A minibinder against a DUF4265 domain-containing protein

The target was a DUF4265 domain-containing protein.

Target sequence: MASREPAYERQPVFVTHQDPVGRAEQNQIAQADLAPYGMADQVEQLWLLDQGNGTYALACIPFCVHGLALHDRVRLSDDGRWVTGLVEPSGHRALRMLWTPTTDHAQLTHRTARVKTEIATAGLLSEWRGRHVAIDLPPAIRPQPLLALMAQEVDAGQASWKWADTEPFAG

Starting binder sequence: GVKETVKKVIPNAKLIGVRKLPKQNRINLSFAATVKDDDGEDVPVYVILTFKNGKFVSVVVETENAKVRDKLVDKLEKEFQ

A model of the two together, with the target as the first chain:
């Protein structure tokens, strides 16, 4: 795979993490290509912590990339820009929900607040990007009240959800 | 230096990471900031600067706002090249 310097005129649209749950004083940022997941010309910014051995631990809860979760250990491209492989899964999972677009901002705020409350009640970490939530699930945690509420949102046609449990970097 | 040059374009930029790639003689510097778009709305931005053998190679501006991205890339590239 050839290393390539960015073309300034054609930089992609980025999915960013404004408040990554695992950020530290010293952070590494790299990207994951979202084209394999049907999101052409989009890239997800990933926050990472250097492990000191040529690998990096995810310090954010992915919104879009498949098969990666908080604390997963990954490797980067030679130029340090791209996440290129999973070295060791952490055992965590990422559960994501995207609310349907609506002009009823008050209702959207109310619906997302209910999920925020259940996440907090379950003691779980989450990241929010507009109508999109990514929730960290530590190994073997199954938060039934949260899952039931999220299923209700989907059944009512207000949102869709997705586990990030497919293999990363697969076509 | 590099911090001062970034701050000429983005005064509130904060260095959030330095990554050294010694086998390739590369250094990546990452900054985080918030800037205003044309409508006065706050836009989070992240600036990734790459140097190889001590010389500027590239800048990537990571943001969801394409107008802000293009404007900052143009300004930062000019300041470093």
């Amino acid at each position: 795979m050839a290393s390539r310097e960015p073309a300034y005129e054609r930089q992609p649209v980025f999915v960013t993490h404004q408040d990554p749950v695992g950020r530290a004083e010293q952070n590494q940022i790299a990207q994951a290509d979202l084209a394999p997941y049907g999101m052409a010309d989009q890239v997800e910014q990933l926050w990472l912590l250097d492990q000191g051995n040529g690998t990096y631990a995810l310090a954010c809860i992915p919104f879009c990339v498949h098969g990666l979760a908080l604390h997963d250990r990954v490797r980067l491209s030679d130029d340090g820009r791209w996440v290129t492989g999973l070295v060791e899964p952490s055992g965590h999972r990422a559960l994501r929900m995207l609310w349907t677009p609506t002009t009823d901002h008050a209702q959207l705020t109310h619906r997302t607040a209910r999920v925020k409350t259940e996440i907090a009640t379950a003691g779980l970490l989450s990241e929010w990007r507009g109508r999109h939530v990514a929730i960290d699930l530590p190994p073997a945690i199954r938060p039934q009240p949260l899952l039931a509420l999220m299923a209700q949102e989907v059944d009512a046609g207000q949102a869709s959800w997705k586990w990030a449990d497919t293999e990363p970097f697969a076509g | 230096g590099v911090k001062e040059t970034v701050k000429k374009v983005i005064p509130n930029a904060k260095l959030i990471g330095v990554r050294k790639l010694p086998k390739q003689n590369r250094i990546n510097l990452s900054f985080a900031a918030t800037v205003k778009d044309d409508d006065g709305e706050d836009v989070p931005v992240y600036v990734i600067l790459t140097f190889k053998n001590g010389k500027f190679v590239s800048v990537v501006v990571e943001t969801e706002n394409a107008k802000v991205r293009d404007k900052l890339v143009d300004k930062l590239e000019k300041e470093f090249q």

Nothing here was measured; all structures and outcomes were computed predictions.

Mutant 1. With p.Val18Gln, the complex was predicted to be looser than with the parent sequence, here the starting binder. Val18, in the binder's first strand, had made a backbone hydrogen bond to target Gln26. Glutamine retains the same backbone groups, and the mutant could not be placed reliably on the target, so the contacts left the loss unexplained.

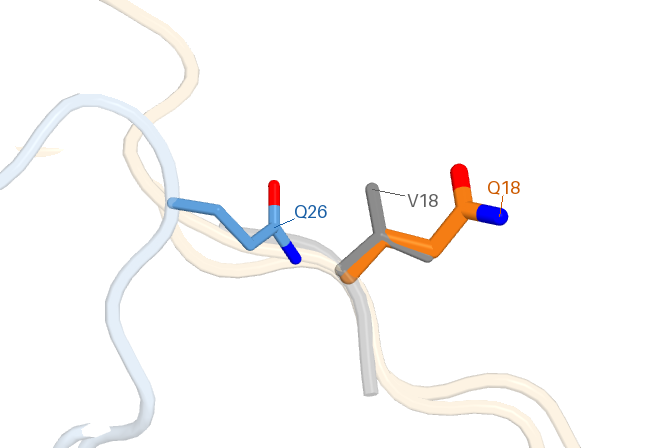
The p.Val18Gln substitution beside target Gln26, with the old side chain gray, the new one orange and the target blue. In every panel, a dashed line is a polar contact in that particular model; some don't hold up in repeat predictions, and the text doesn't count them.

Mutant 2. Relative to the parent sequence, p.Leu21Val was predicted to strongly disfavor complex formation. Leu21, also in the first strand, had rested against target Asp79, and the mutant had no dependable binding mode. The shorter, beta-branched valine may have failed to reach that target loop.

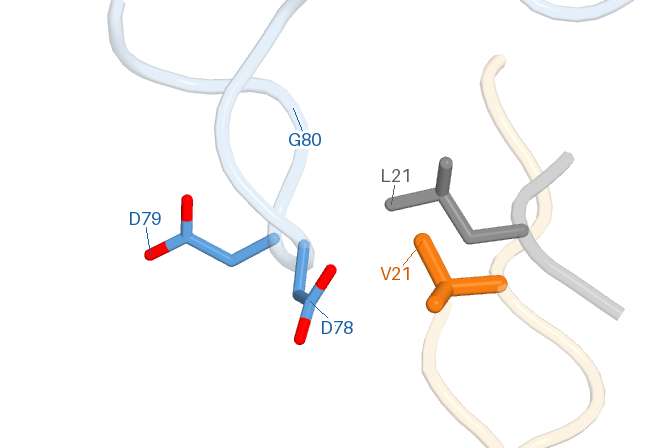
The p.Leu21Val substitution with target Asp78, Asp79 and Gly80.

Mutant 3. Together, p.Ile16Thr and p.Val18Thr made the binder far inferior to the parent sequence in predicted binding. First-strand Ile16 had paired its backbone with target Asn27 and packed against target Trp47, while binder Val18 bonded to target Gln26. No convincing complex emerged. A small polar threonine may have suited the tryptophan poorly, though neither substitution was tested alone.

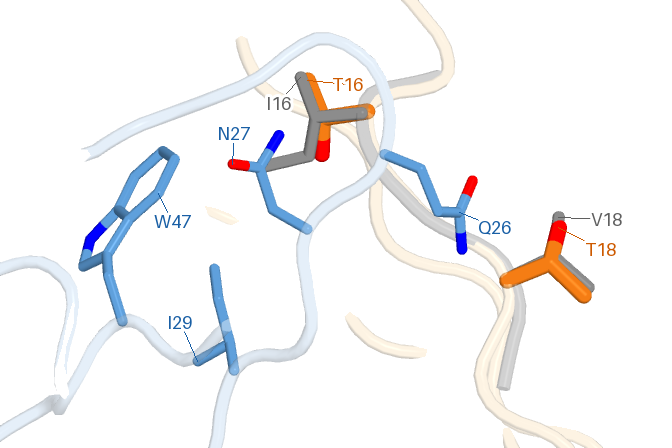
The p.Ile16Thr and p.Val18Thr substitutions overlaid on the parent pose, with target Gln26, Asn27, Ile29 and Trp47.

Mutant 4. After p.Arg19Tyr, the binder was expected to lose affinity relative to the parent sequence. First-strand Arg19 had lain against target Gln28 and Tyr56, hydrogen bonding to both. The mutant's placement was uncertain, but a rigid ring plausibly fitted this site less well than a flexible, positively charged chain.

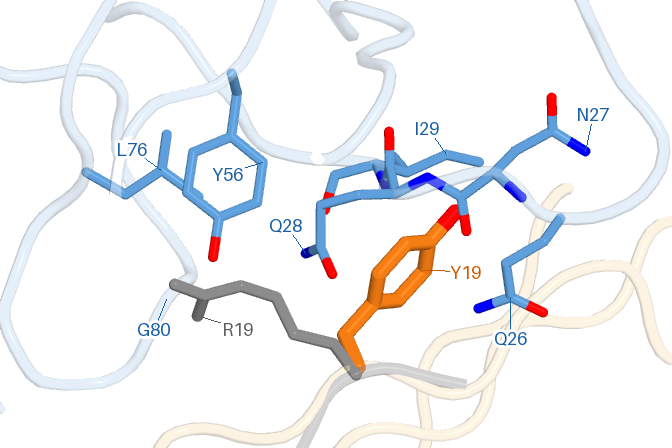
The p.Arg19Tyr substitution overlaid on the parent pose near target Gln28, Tyr56 and Leu76.

Mutant 5. The complex bearing p.Glu64Lys and p.Arg69Tyr was modelled as far looser than that of the parent sequence. Glu64, in a binder loop, had formed a hydrogen bond with target Thr16 and a salt bridge with target Arg129. Arg69, in the binder's second helix, had bonded to the backbone of target Gln11 and Pro12. With no trustworthy mutant structure, charge repulsion and lost backbone bonds both remained possible causes.

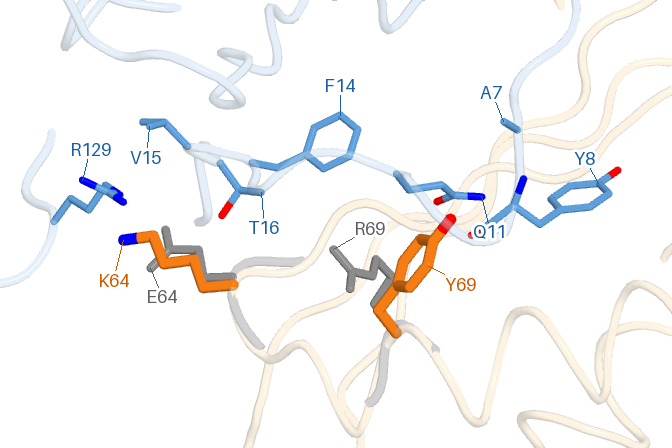
The p.Glu64Lys and p.Arg69Tyr substitutions overlaid on the parent pose near target Gln11, Thr16 and Arg129.

Mutant 6. Compared with the parent sequence, p.Glu77Ile was computed to disfavor the complex markedly. Glu77, in the second helix, had made no persistent contact with the target, yet the mutant lacked a well-defined binding position. The contacts offered no explanation.

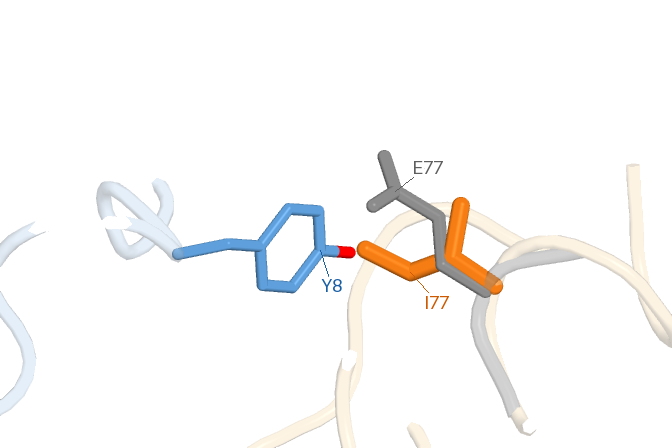
The p.Glu77Ile substitution overlaid on the parent pose, with target Tyr8.

Mutant 7. In predicted binding, p.Ile16Tyr left the binder far inferior to the parent sequence. Where binder Ile16 had joined target Asn27 and Trp47, no reliable arrangement remained. Tyrosine may have been too bulky to sit beside the tryptophan while preserving the backbone pairing. Together with the threonine result, this suggested a preference for a medium-sized aliphatic side chain.

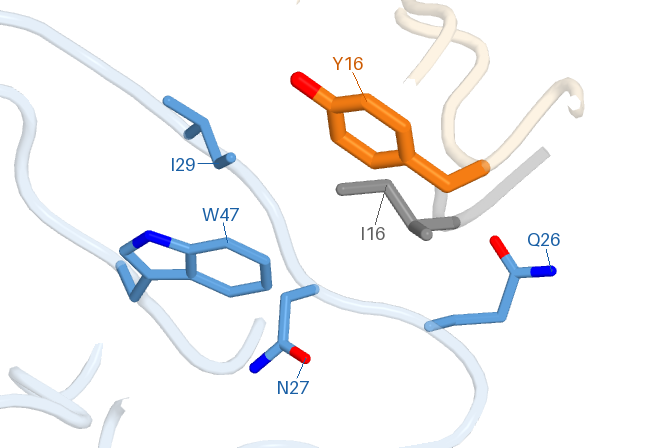
The p.Ile16Tyr substitution with target Gln26, Asn27, Ile29 and Trp47.

Mutant 8. After p.Val60Tyr and p.Val73Ile, a large loss in affinity was predicted, and the starting binder remained the parent sequence. Val60, in the fourth strand, had packed against target Phe14, whereas second-helix Val73 had only grazed target Gln11. The mutant could not be positioned with confidence. Crowding by tyrosine was plausible, but the substitutions were not separated.

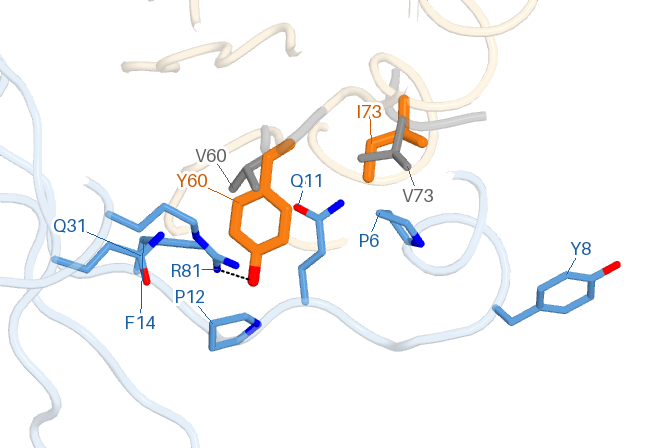
The p.Val60Tyr and p.Val73Ile substitutions with target Gln11, Phe14, Gln31 and Arg81.

Mutant 9. The complex bearing p.Glu62Met was predicted to be tighter than with the parent sequence. Fourth-strand Glu62 had touched target Phe14 and hydrogen bonded to target Gln31 and Gln45. Methionine gave up those bonds and nestled among target Phe14, Ile29, Gln31 and Gln45, while binder Glu64 gained a bond to the backbone of target Thr16. This partly hydrophobic patch probably preferred a flexible nonpolar chain to a carboxylate, which is costly to strip of water. The substitution was carried forward.

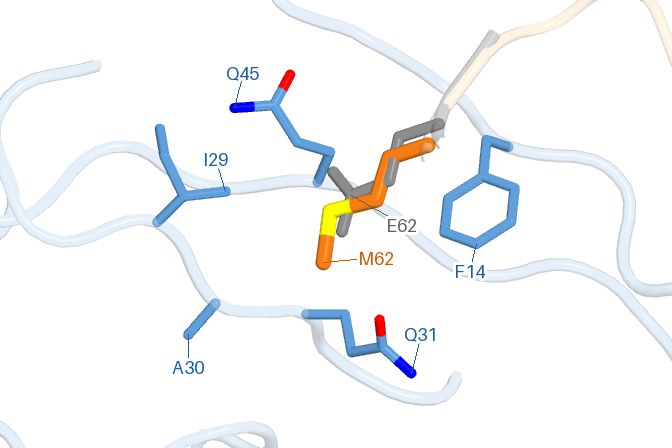
The p.Glu62Met substitution with target Phe14, Ile29, Gln31 and Gln45.

Mutant 10. Relative to the new parent sequence, p.Val60Thr was predicted to favor complex formation. In that parent, binder Val60 only brushed target Gln31 and Arg81. Threonine hydrogen bonded to that arginine, and binder Glu64 picked up contact with target Val15. Unlike the earlier tyrosine, threonine offered a hydroxyl at nearly valine's size, presumably adding a polar partner without crowding. It was kept alongside Met62.

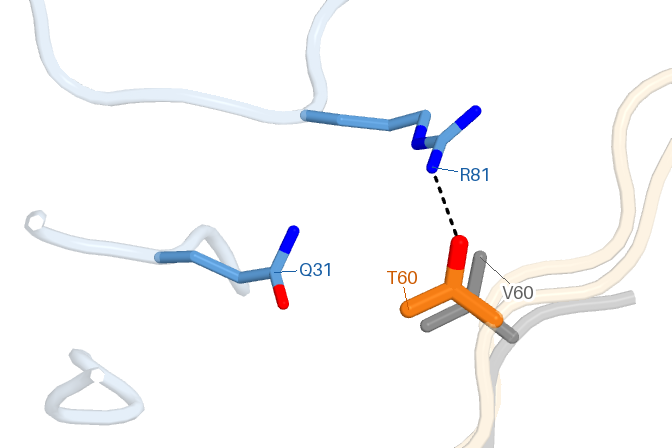
The p.Val60Thr substitution with target Gln31 and Arg81.

Mutant 11. The pair p.Tyr46Phe and p.Glu64Gly left predicted binding roughly on par with the parent sequence and was not adopted. Third-strand Tyr46 had packed against target Thr16, Gln45 and Trp47 and bonded to the backbone of target His17. Phenylalanine kept the packing and touched His17 without that bond. Binder Gly64 exchanged glutamate's contacts with target Val15, Thr16 and Arg129 for a backbone pairing with target Phe14. Gains elsewhere, including a salt bridge from binder Glu77 to target Arg4, may have offset the losses.

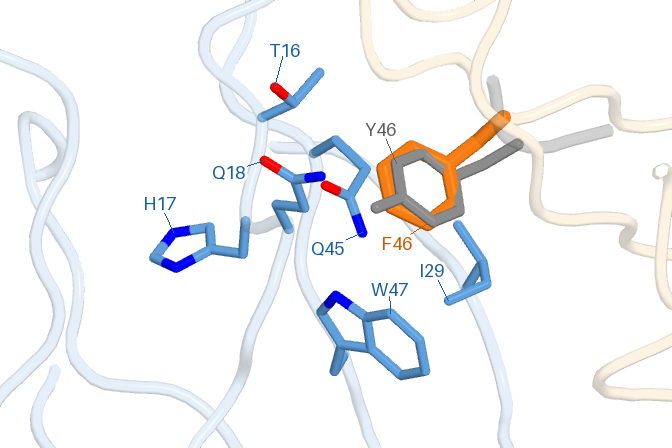
The p.Tyr46Phe substitution with target Thr16, His17, Gln45 and Trp47.

Mutant 12. After p.Phe31Thr and p.Glu64Pro, affinity was expected to fall below that of the parent sequence. Position 31, in the binder's second strand, made no lasting target contact with either side chain. Proline lost glutamate's hydrogen bonds and salt bridge, merely skimming target Val13, Phe14, Thr16 and Arg129, and binder Arg69 lost its bond to target Pro12. A stiffened loop or an effect of Thr31 on the binder's fold could have contributed.

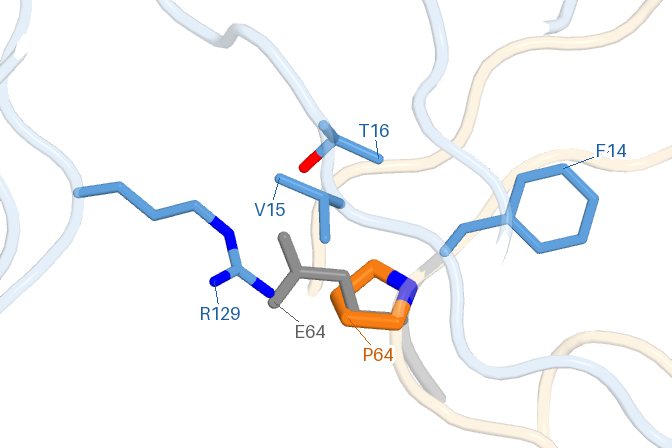
The p.Glu64Pro substitution with target Phe14, Val15, Thr16 and Arg129.

Mutant 13. With p.Arg19Tyr, now on the updated parent sequence, the complex was predicted to be far looser. Tyrosine preserved arginine's packing with target Gln28 and Tyr56 and its hydrogen bond to the latter, but lost target Leu76; binder Glu64 also parted from target Val15. These modest changes hardly explained so large a drop, so the missing positive charge may have mattered.

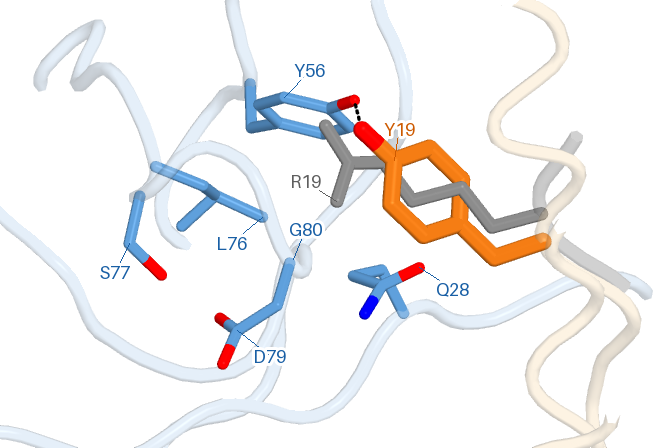
The p.Arg19Tyr substitution with target Gln28, Tyr56, Leu76 and Asp79.

Mutant 14. Relative to the parent sequence, p.Glu64Tyr was computed to strongly disfavor association. Glutamate's bonds to target Thr16 and Arg129 gave way to glancing contacts with these residues and target Val13 and Phe14. Like proline, tyrosine apparently supplied nothing in return, whereas glycine had found a backbone bond.

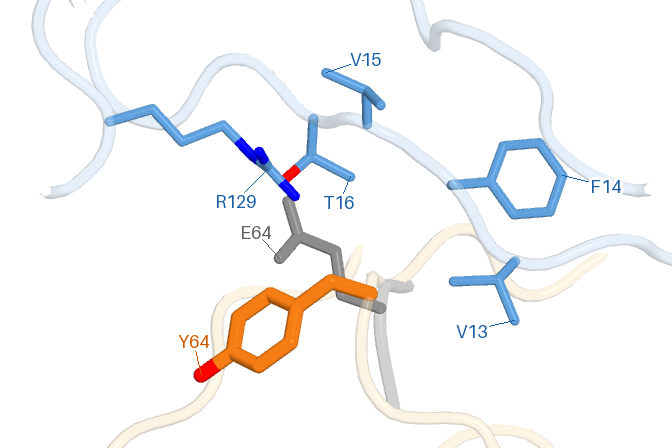
The p.Glu64Tyr substitution with target Val13, Phe14, Thr16 and Arg129.

Mutant 15. In modelled binding, p.Val18Phe was about level with the parent sequence and was not retained. Binder Val18 had only lightly contacted target Gln26 and Gln28, and phenylalanine made a backbone hydrogen bond to the latter. The position seemed to work through its backbone, tolerating hydrophobic bulk better than the polar glutamine tried earlier.

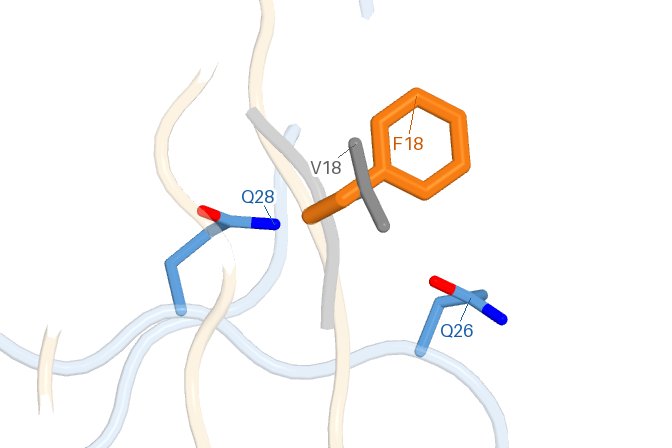
The p.Val18Phe substitution with target Gln26 and Gln28.

Mutant 16. After p.Arg19Lys and p.Val57Asp, the binder was predicted to gain affinity over the parent sequence. Lysine left arginine's partners, target Gln28, Tyr56 and Leu76, for a salt bridge with target Asp50. Fourth-strand position 57 had no stable target contact before or after. Binder Ile48 and Thr50 newly engaged target Arg81, and binder Glu64 shifted its packing from target Val15 to Thr16. The salt bridge was an attractive explanation, but neither substitution was isolated. Both were kept.

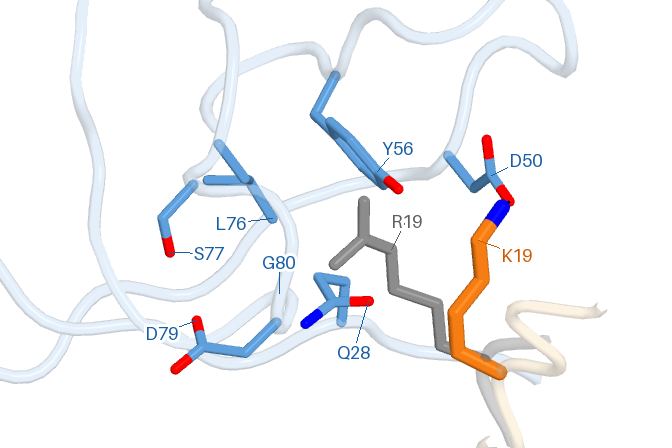
The p.Arg19Lys substitution with target Gln28, Asp50, Tyr56 and Leu76.

The best design overall combined p.Arg19Lys, p.Val57Asp, p.Val60Thr and p.Glu62Met. Its interface was modelled confidently, and its predicted binding was far better than that of the starting binder.

Final binder sequence: GVKETVKKVIPNAKLIGVKKLPKQNRINLSFAATVKDDDGEDVPVYVILTFKNGKFDSVTVMTENAKVRDKLVDKLEKEFQ

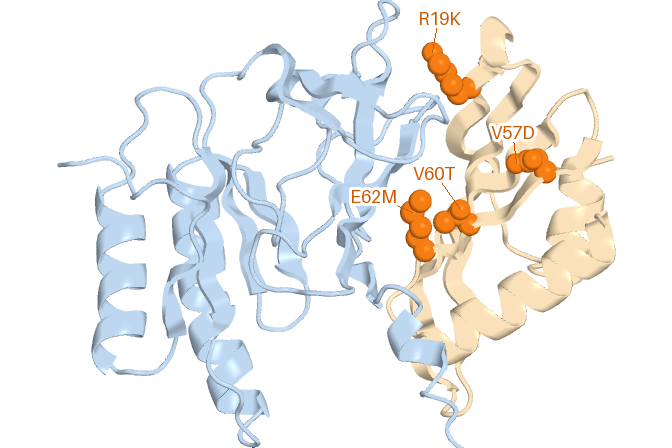
The final complex, with the target pale blue, the binder pale orange and side chains that differ from the start as orange spheres.

The predictions favored a binder with nonpolar or aromatic packing from Ile16 against target Ile29 and Trp47, Leu21 against target Asp79, Tyr46 against target Thr16, Gln45 and Trp47, and Met62 against target Phe14, Gln31 and Gln45. Around these, they favored matched polar groups: a flexible cation at binder position 19 near target Asp50, a small hydroxyl side chain at 60 joining binder Thr50 and Ser58 around target Arg81, and glutamate at 64 for target Thr16 and Arg129. The backbone pairing of binder Ile16 with target Asn27 and the bond from binder Arg69 to target Pro12 were present in both the starting and final designs.

The predictions disfavored tyrosine at binder positions 16, 19 and 64, glutamine at 18, valine at 21 and, for unclear reasons, isoleucine at 77. Evidence against threonine at 16, tyrosine at 60 or 69, and lysine or proline at 64 came only from paired substitutions and was less certain.